Student: The target's only tryptophan sits in a helix at this site, among greasy and charged side chains. The target is a tetratricopeptide repeat protein from Hydrogenophaga: MQQDITAEALFGPLPINMDQLAQLFQAARAAGEGGQTLGQARKISARDLDALCNKAMALCDEERWQEAGLIALQLALHDPRNSRFLFLAGTCLQRMMEFQAAAGLFGLSSIDNEHPIVVFRMAECLAAASQFEPAREAFDACHEMCRGHLDLRDLQDACADALTKLTQH

The starting binder is a nanobody, numbered sequentially: QVQLQESGGGLVQSGGSLRLSCAASRNLRDFFNMGWYRQAPGNQRELVASISRDGVTNYVDSVKGRFTISRDIAENTVYLQMNSLNPEDTAVYYCKGTDDWGGTLKSYWGKGTQVTVSS

The two are predicted to dock like this:
Amino acid sequence: MQQDITAEALFGPLPINMDQLAQLFQAARAAGEGGQTLGQARKISARDLDALCNKAMALCDEERWQEAGLIALQLALHDPRNSRFLFLAGTCLQRMMEFQAAAGLFGLSSIDNEHPIVVFRMAECLAAASQFEPAREAFDACHEMCRGHLDLRDLQDACADALTKLTQH
Amino acid sequence: QVQLQESGGGLVQSGGSLRLSCAASRNLRDFFNMGWYRQAPGNQRELVASISRDGVTNYVDSVKGRFTISRDIAENTVYLQMNSLNPEDTAVYYCKGTDDWGGTLKSYWGKGTQVTVSS
Repeated sequence: MQQDITAEALFGPLPINMDQLAQLFQAARAAGEGGQTLGQARKISARDLDALCNKAMALCDEERWQEAGLIALQLALHDPRNSRFLFLAGTCLQRMMEFQAAAGLFGLSSIDNEHPIVVFRMAECLAAASQFEPAREAFDACHEMCRGHLDLRDLQDACADALTKLTQH
Repeated sequence: QVQLQESGGGLVQSGGSLRLSCAASRNLRDFFNMGWYRQAPGNQRELVASISRDGVTNYVDSVKGRFTISRDIAENTVYLQMNSLNPEDTAVYYCKGTDDWGGTLKSYWGKGTQVTVSS
């Protein structure tokens, strides 16, 4: 019975649209920078948030990007420094072609995740949003982060390829 | 959980052709890249061919001009067309997919399919 965790069970009724959720996220992030998270204030355990995140990822496997994205944004609202929640939200928004918003979420995810793939995702979204100079800077930064790491050679090559394509802008 | 399933291996005479398939349980657009590797007994697994999310291909020199990697996004399947096979191509061929879900790179491997080229 407790295995069927849902966003409504943890958070109550979901917002109807993404604009309302984005406004709540920005307010909660500003209010929480010096204190406890909304999830802590509402006494929602990190384990329950992680379990809901796994359910949102299962929705992504079913290509239900809008449903997964709404859940991921609410997760980020409740724990705004959780790089995994931010990354999932960015992924969902990127797949919905909301490139500006996705780039912002990947940028926030990169604060507490040192892996260059987060910067690569941000750069992809910036380029898709026609923000070419920031995209070039992000791909270049990602390329430098990969230097000297054999397990990151494919990512480094992807950065180089993306930079070459951007010379046409 | 990502699953990759190879098929299309078998016994073929020298000079012949085979087409390997790798069916993925996840949309191919969600993989950072995919590739084919092979391993003969006693050897390390080696790259044969790879294809990026953007469709950029790469090949090991020994198969250039003979092998072609391709994909069908609608079928969630990656292919390896192998022409002009010779006994040196005998190996178990593995499909590899690399994704970035969770904010890191993670590789998944198929179970492999045997290719045997007779003289």

Tutor: Every structure and outcome here is computed, with no experimental confirmation. Each round is compared with the working design, the best so far. Edited residues are the binder's, and their partners are the target's.

Student: Should I worry about predicted binding with D54S, D100G and G103S?

Tutor: Yes, it worsens sharply. In CDR3, Ser103 adds packing against Phe87, but Gly100 gives up Ile117 and the salt bridge to Arg121, a plausible cost. Position 54 stays marginal.

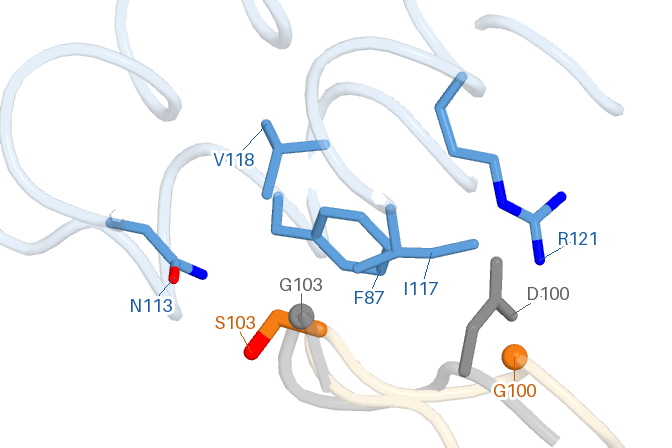
G103S and D100G near Phe87 and Arg121, with old side chains gray, new ones orange and target residues blue. These views use one predicted model apiece and draw its polar contacts as dashes; a bond that most other predictions lack is treated as absent in the text.

Student: If I introduce F32W and N33G in CDR1, does predicted binding go down?

Tutor: No, it holds about steady, so the working design stays. Trp32 keeps Phe120, Leu155 and Ala158 but leaves Ile117 and Asp154. Gly33 loses a hydrogen bond to Asp154, which is apparently dispensable here.

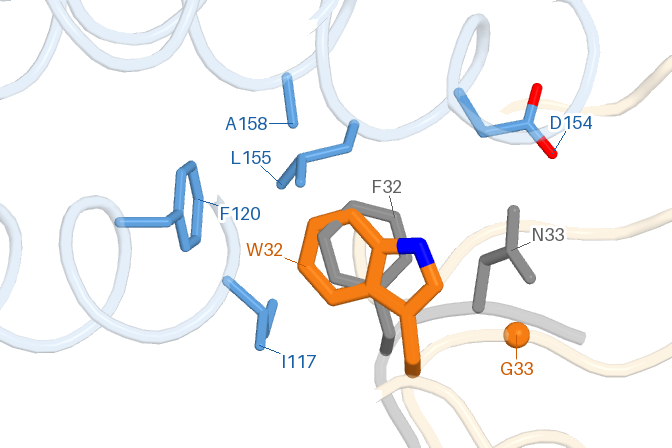
F32W and N33G near Phe120, Asp154 and Leu155.

Student: Would D54N with G103D leave binding unaffected?

Tutor: No, it is predicted to fall steeply. Asn54 remains peripheral. Position 103 shifts its backbone hydrogen bond from Asn113 to His115, and a carboxylate may sit poorly so near hydrophobic Phe87 and Ile117.

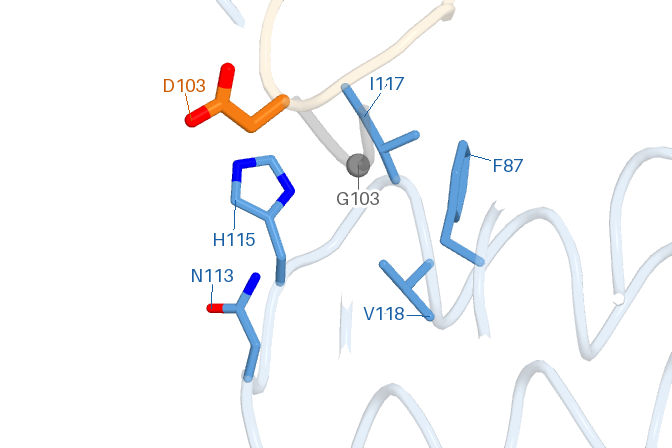
G103D near Phe87, His115 and Ile117.

Student: Would a variant with F32Y and R53W lose grip?

Tutor: Yes, its predicted grip loosens greatly, with no reliable placement. Phe32 had a largely hydrophobic patch, and CDR2's Arg53 a salt bridge to Glu124. Adding a hydroxyl or removing that charge could each hurt.

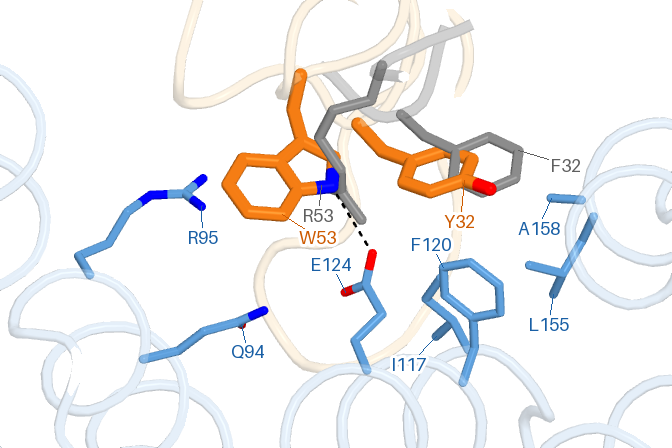
F32Y and R53W near Phe120, Glu124 and Leu155.

Student: Judge D30E, G102L and G103Y: does predicted binding drop?

Tutor: Yes, it drops. Glu30 keeps the Arg95 salt bridge, Leu102 reaches Met57, and Tyr103 lies against Ser83, Phe87, His115 and Val118. However, the binder's Phe32 leaves Ile117 and its Trp101 leaves Asp61, so added bulk may shift the fit.

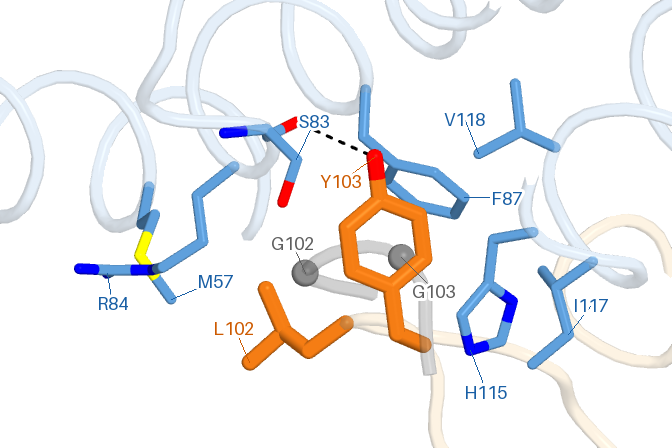
G103Y and G102L near Met57, Ser83 and Phe87.

Student: Do N27Y, R53D and L105P improve binding, or are they a liability?

Tutor: They are a severe predicted liability, leaving the pose uncertain. Asn27 hydrogen-bonded to Glu63, and Leu105 rested on His115 and Ile117. Asp53 might repel Glu124, or proline might distort CDR3.

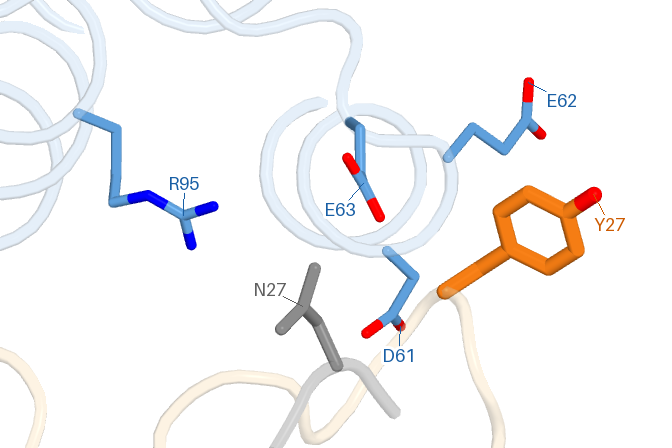
N27Y near Glu63 and Arg95, overlaid on the earlier design's pose.

Student: Could R29G, G102S and L105V wreck binding?

Tutor: Yes, the prediction is far worse. Positions 29 and 102 had little contact, and Val105 retains His115 and Ile117, so local contacts explain little. Elsewhere, the binder's Arg26 loses its salt bridge to Asp61.

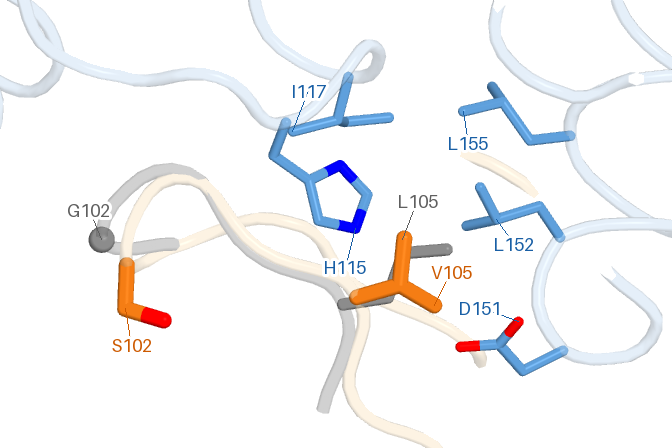
L105V and G102S, with target His115 and Ile117.

Student: So with R26S, R53P and G102Y, does predicted binding go down?

Tutor: Yes, a long way, and no dependable pose emerges. The arginines that paired with Asp61 and Glu124 are gone, while tyrosine replaces a flexible glycine. No single culprit can be identified.

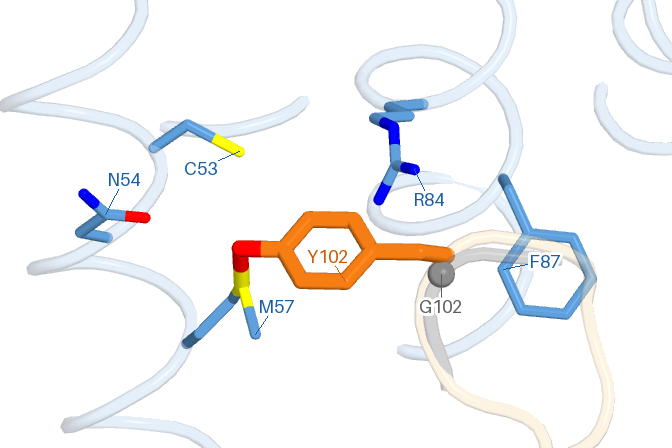
G102Y near Met57, Arg84 and Phe87.

Student: Is it true that R29K and G103R leave predicted binding alone?

Tutor: Yes, essentially, and they aren't kept. Lys29 only grazes Arg95, as before. Arg103 hydrogen-bonds to Ser83 and lies along Phe87, His115 and Val118, perhaps offsetting lost contacts such as binder Asn33's bond to Asp154.

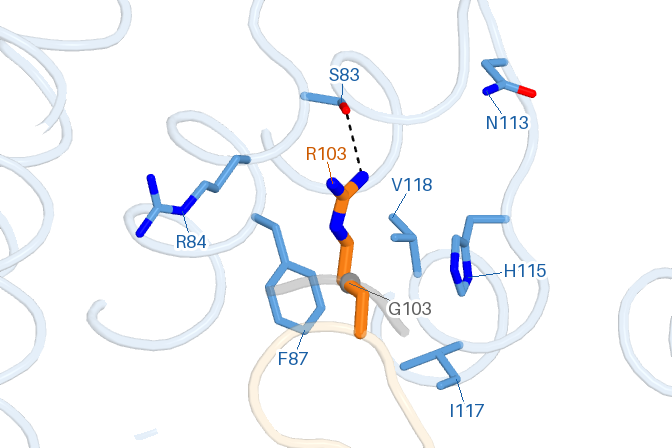
G103R near Ser83, Phe87 and His115.

Student: Would F32D with T104R loosen the grip?

Tutor: Yes, drastically in the prediction, which finds no convincing pose. Thr104 leaned on His115. Aspartate would bring charge to Phe32's greasy patch, beside acidic Asp154, making it my suspect.

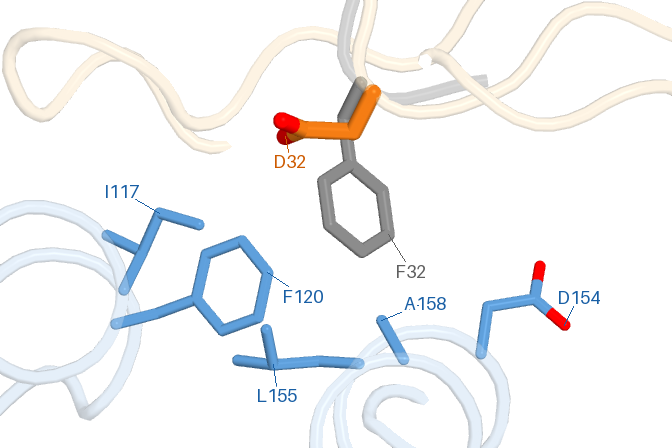
F32D near Phe120, Asp154 and Leu155, overlaid on the earlier design's pose.

Student: What is the verdict on N27D and G103L: does predicted binding drop?

Tutor: No, it climbs, and this becomes the working design. Asp27 trades a hydrogen bond to Glu63 for a salt bridge to Arg95, despite Glu63's nearby charge. Leu103 nestles against Phe87, His115 and Ile117, where glycine offered no side chain. Either edit could be responsible.

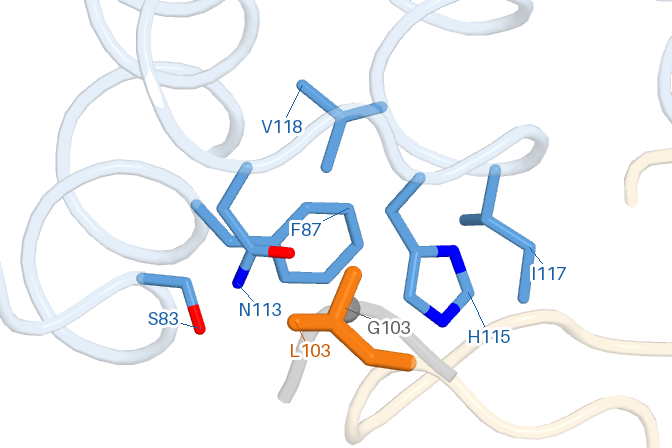
G103L near Phe87, His115 and Ile117.

Student: Are F32I, W101L and T104E an improvement or a liability?

Tutor: They improve predicted binding and carry forward. Ile32 retains Phe120, Asp154 and Leu155. Leu101 only brushes the surface where tryptophan met Met57, Cys60, Leu88 and Thr91, and position 104 stays marginal. Smaller side chains may let the binder settle differently, since its Asn58 now hydrogen-bonds to Asp161.

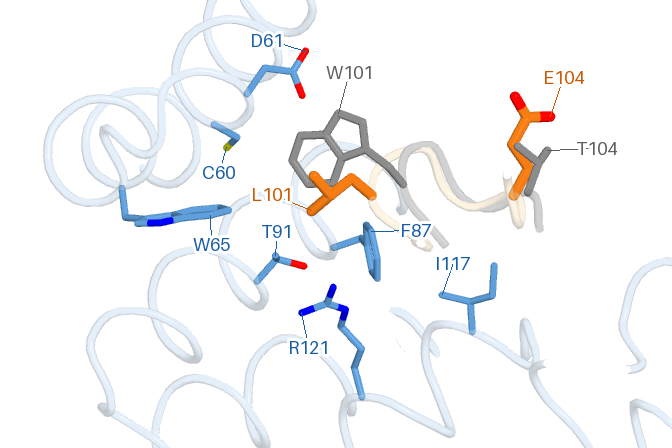
W101L and T104E, with target Cys60, Thr91 and Ile117.

Student: Should D30G, N33K and G102H worry me?

Tutor: No, they should enhance predicted binding, and they join the working design. Lys33 replaces a hydrogen bond to Asp154's backbone with salt bridges to Asp154 and Asp157. His102, unlike glycine, presses on Met57 and hydrogen-bonds to Asp61. Gly30 sacrifices the Arg95 salt bridge but removes a like charge near Glu63.

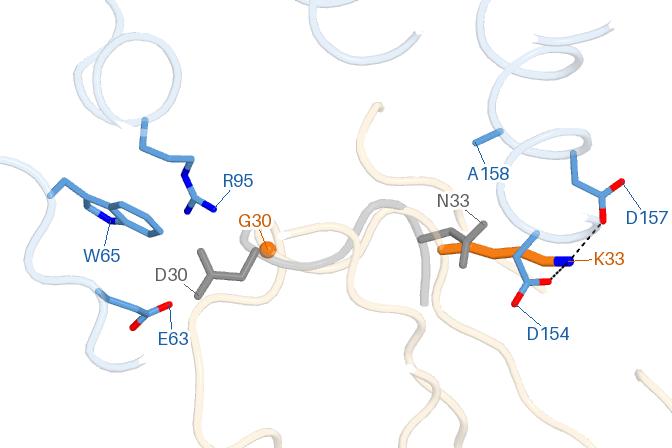
N33K and D30G near Glu63, Arg95, Asp154 and Asp157.

Student: If I add R53N, L103E and L105M, does predicted binding go down?

Tutor: Yes, it drops. Asn53 forfeits the Glu124 salt bridge. Glu103 hydrogen-bonds to Asn113 but leaves His115 and Ile117, placing charge against Phe87. Met105 swaps Leu152 for Asp154 and Leu155. The charge changes seem the likelier costs.

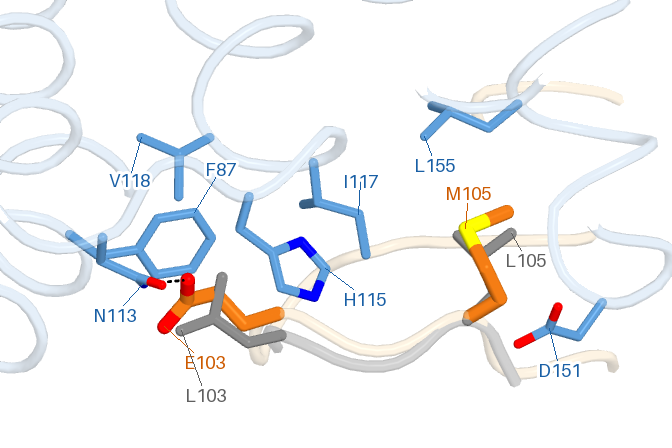
L103E and L105M near Phe87, Ile117 and Leu155.

Student: Would binding be unaffected by D27E, R53N and L101W?

Tutor: No, it is expected to decline. Glu27 sits against like-charged Glu63, losing a backbone hydrogen bond, and Asn53 again lacks the Glu124 bridge. Trp101 rests on Thr91, abandoning leucine's contacts with Cys60, Asp61 and Trp65 and its backbone bond to Arg121.

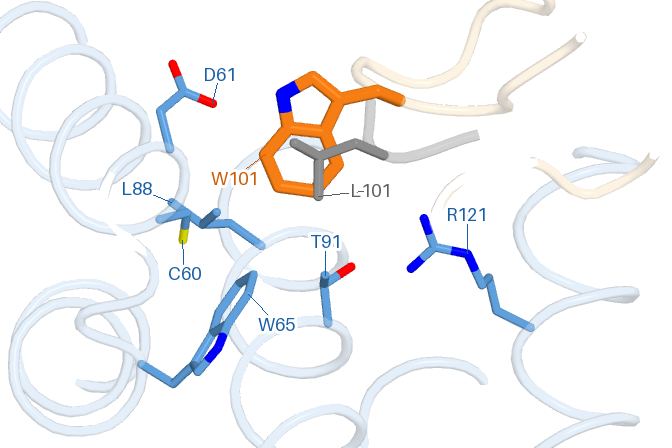
L101W near Cys60, Trp65 and Thr91.

Student: Would the variant with R29W and T98H lose grip?

Tutor: Yes, its modelled grip loosens. His98 preserves threonine's contacts with Asp154, and the formerly peripheral position 29 now meets Gln94, Arg95 and Arg121. Yet the binder's Leu101 leaves Cys60 and Asp61, so the new ring may displace a neighboring loop.

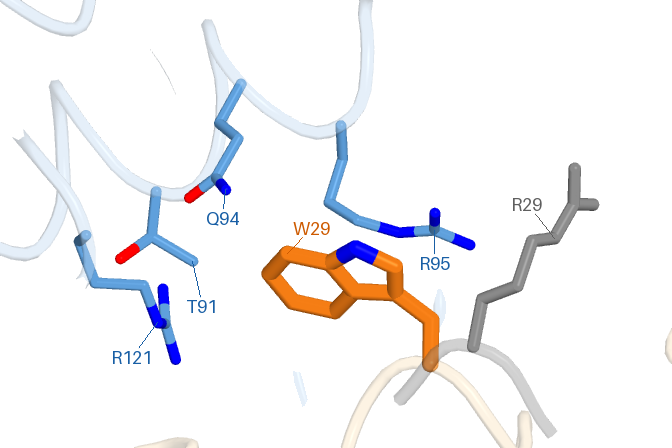
R29W near Gln94, Arg95 and Arg121.

Student: Judge K33N, H102G and L103G: does predicted binding drop?

Tutor: Yes, it falls. Asn33 has a hydrogen bond to Asp154's backbone in place of lysine's salt bridges, and the glycines surrender the hold on Met57, Asp61 and the Phe87 patch. This suggests the replaced side chains matter as a group.

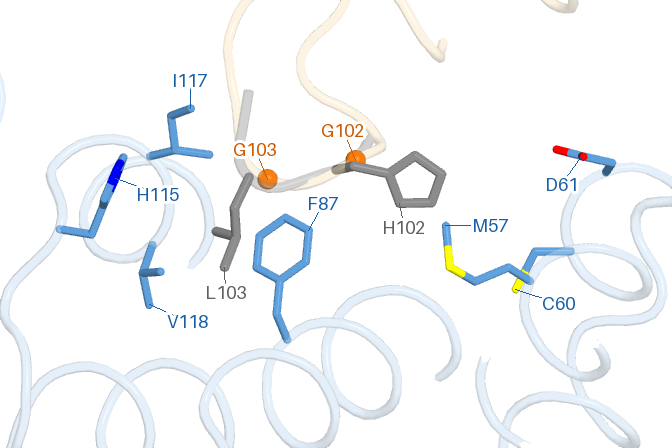
L103G and H102G near Met57, Asp61 and Phe87.

Student: Do D100H and L101F help binding or hinder it?

Tutor: They are a large predicted liability. His100 gains packing and hydrogen-bonds to Arg121, but the salt bridge disappears. Phe101 keeps Cys60 and reaches Thr91 while losing Asp61 and Trp65. Extra packing may be a poor substitute for that charge pair.

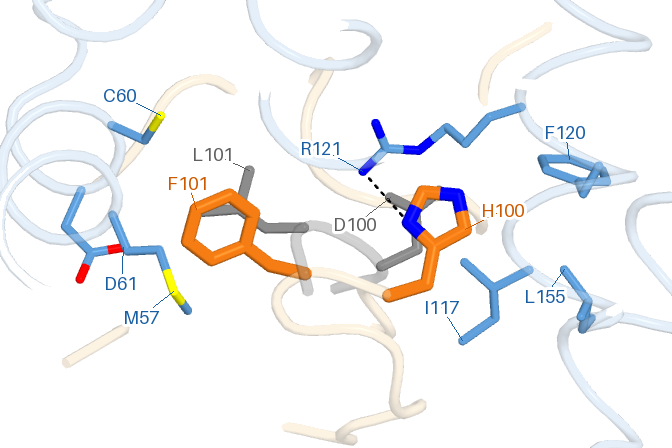
L101F and D100H near Cys60, Phe120 and Arg121.

Student: Which design comes out best?

Tutor: The working design with N27D, D30G, F32I, N33K, W101L, G102H, G103L and T104E. Its interface is confidently modelled, and its predicted binding far exceeds the starting design's: QVQLQESGGGLVQSGGSLRLSCAASRDLRGFIKMGWYRQAPGNQRELVASISRDGVTNYVDSVKGRFTISRDIAENTVYLQMNSLNPEDTAVYYCKGTDDLHLELKSYWGKGTQVTVSS

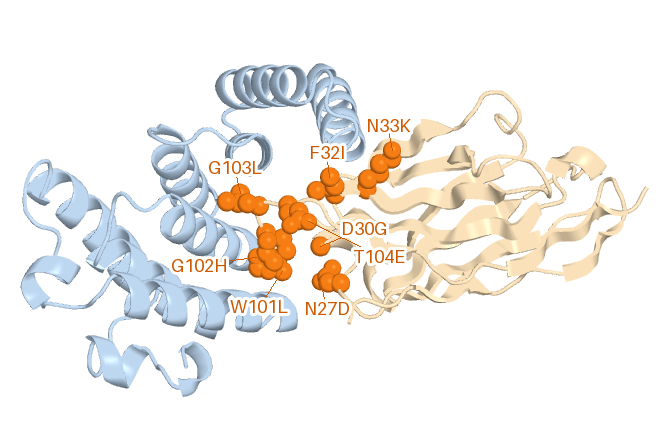
The final complex, with the target pale blue, the binder pale orange and side chains that differ from the start as orange spheres.

Student: What does this target want from a binder?

Tutor: The predictions favor matched charges around moderately sized hydrophobic side chains, though edits always came in groups, so individual credit is inferred. The binder's Lys33 and Lys96 face the target's acidic patch around Asp154, its Arg53 pairs with Glu124, and its Asp100 with Arg121.

For packing, they favor isoleucine at binder position 32 against Leu155, and leucines at 101 by Cys60 and Trp65, at 103 by Phe87, and at 105 by Ile117. Histidine at 102 supplies both packing and a hydrogen bond to Asp61.

They disfavor losing Arg53 or Asp100, putting acids at 32 or 103, and returning to an aromatic ring at 101. Added bulk deserves caution whenever its new contacts come at a neighbor's expense.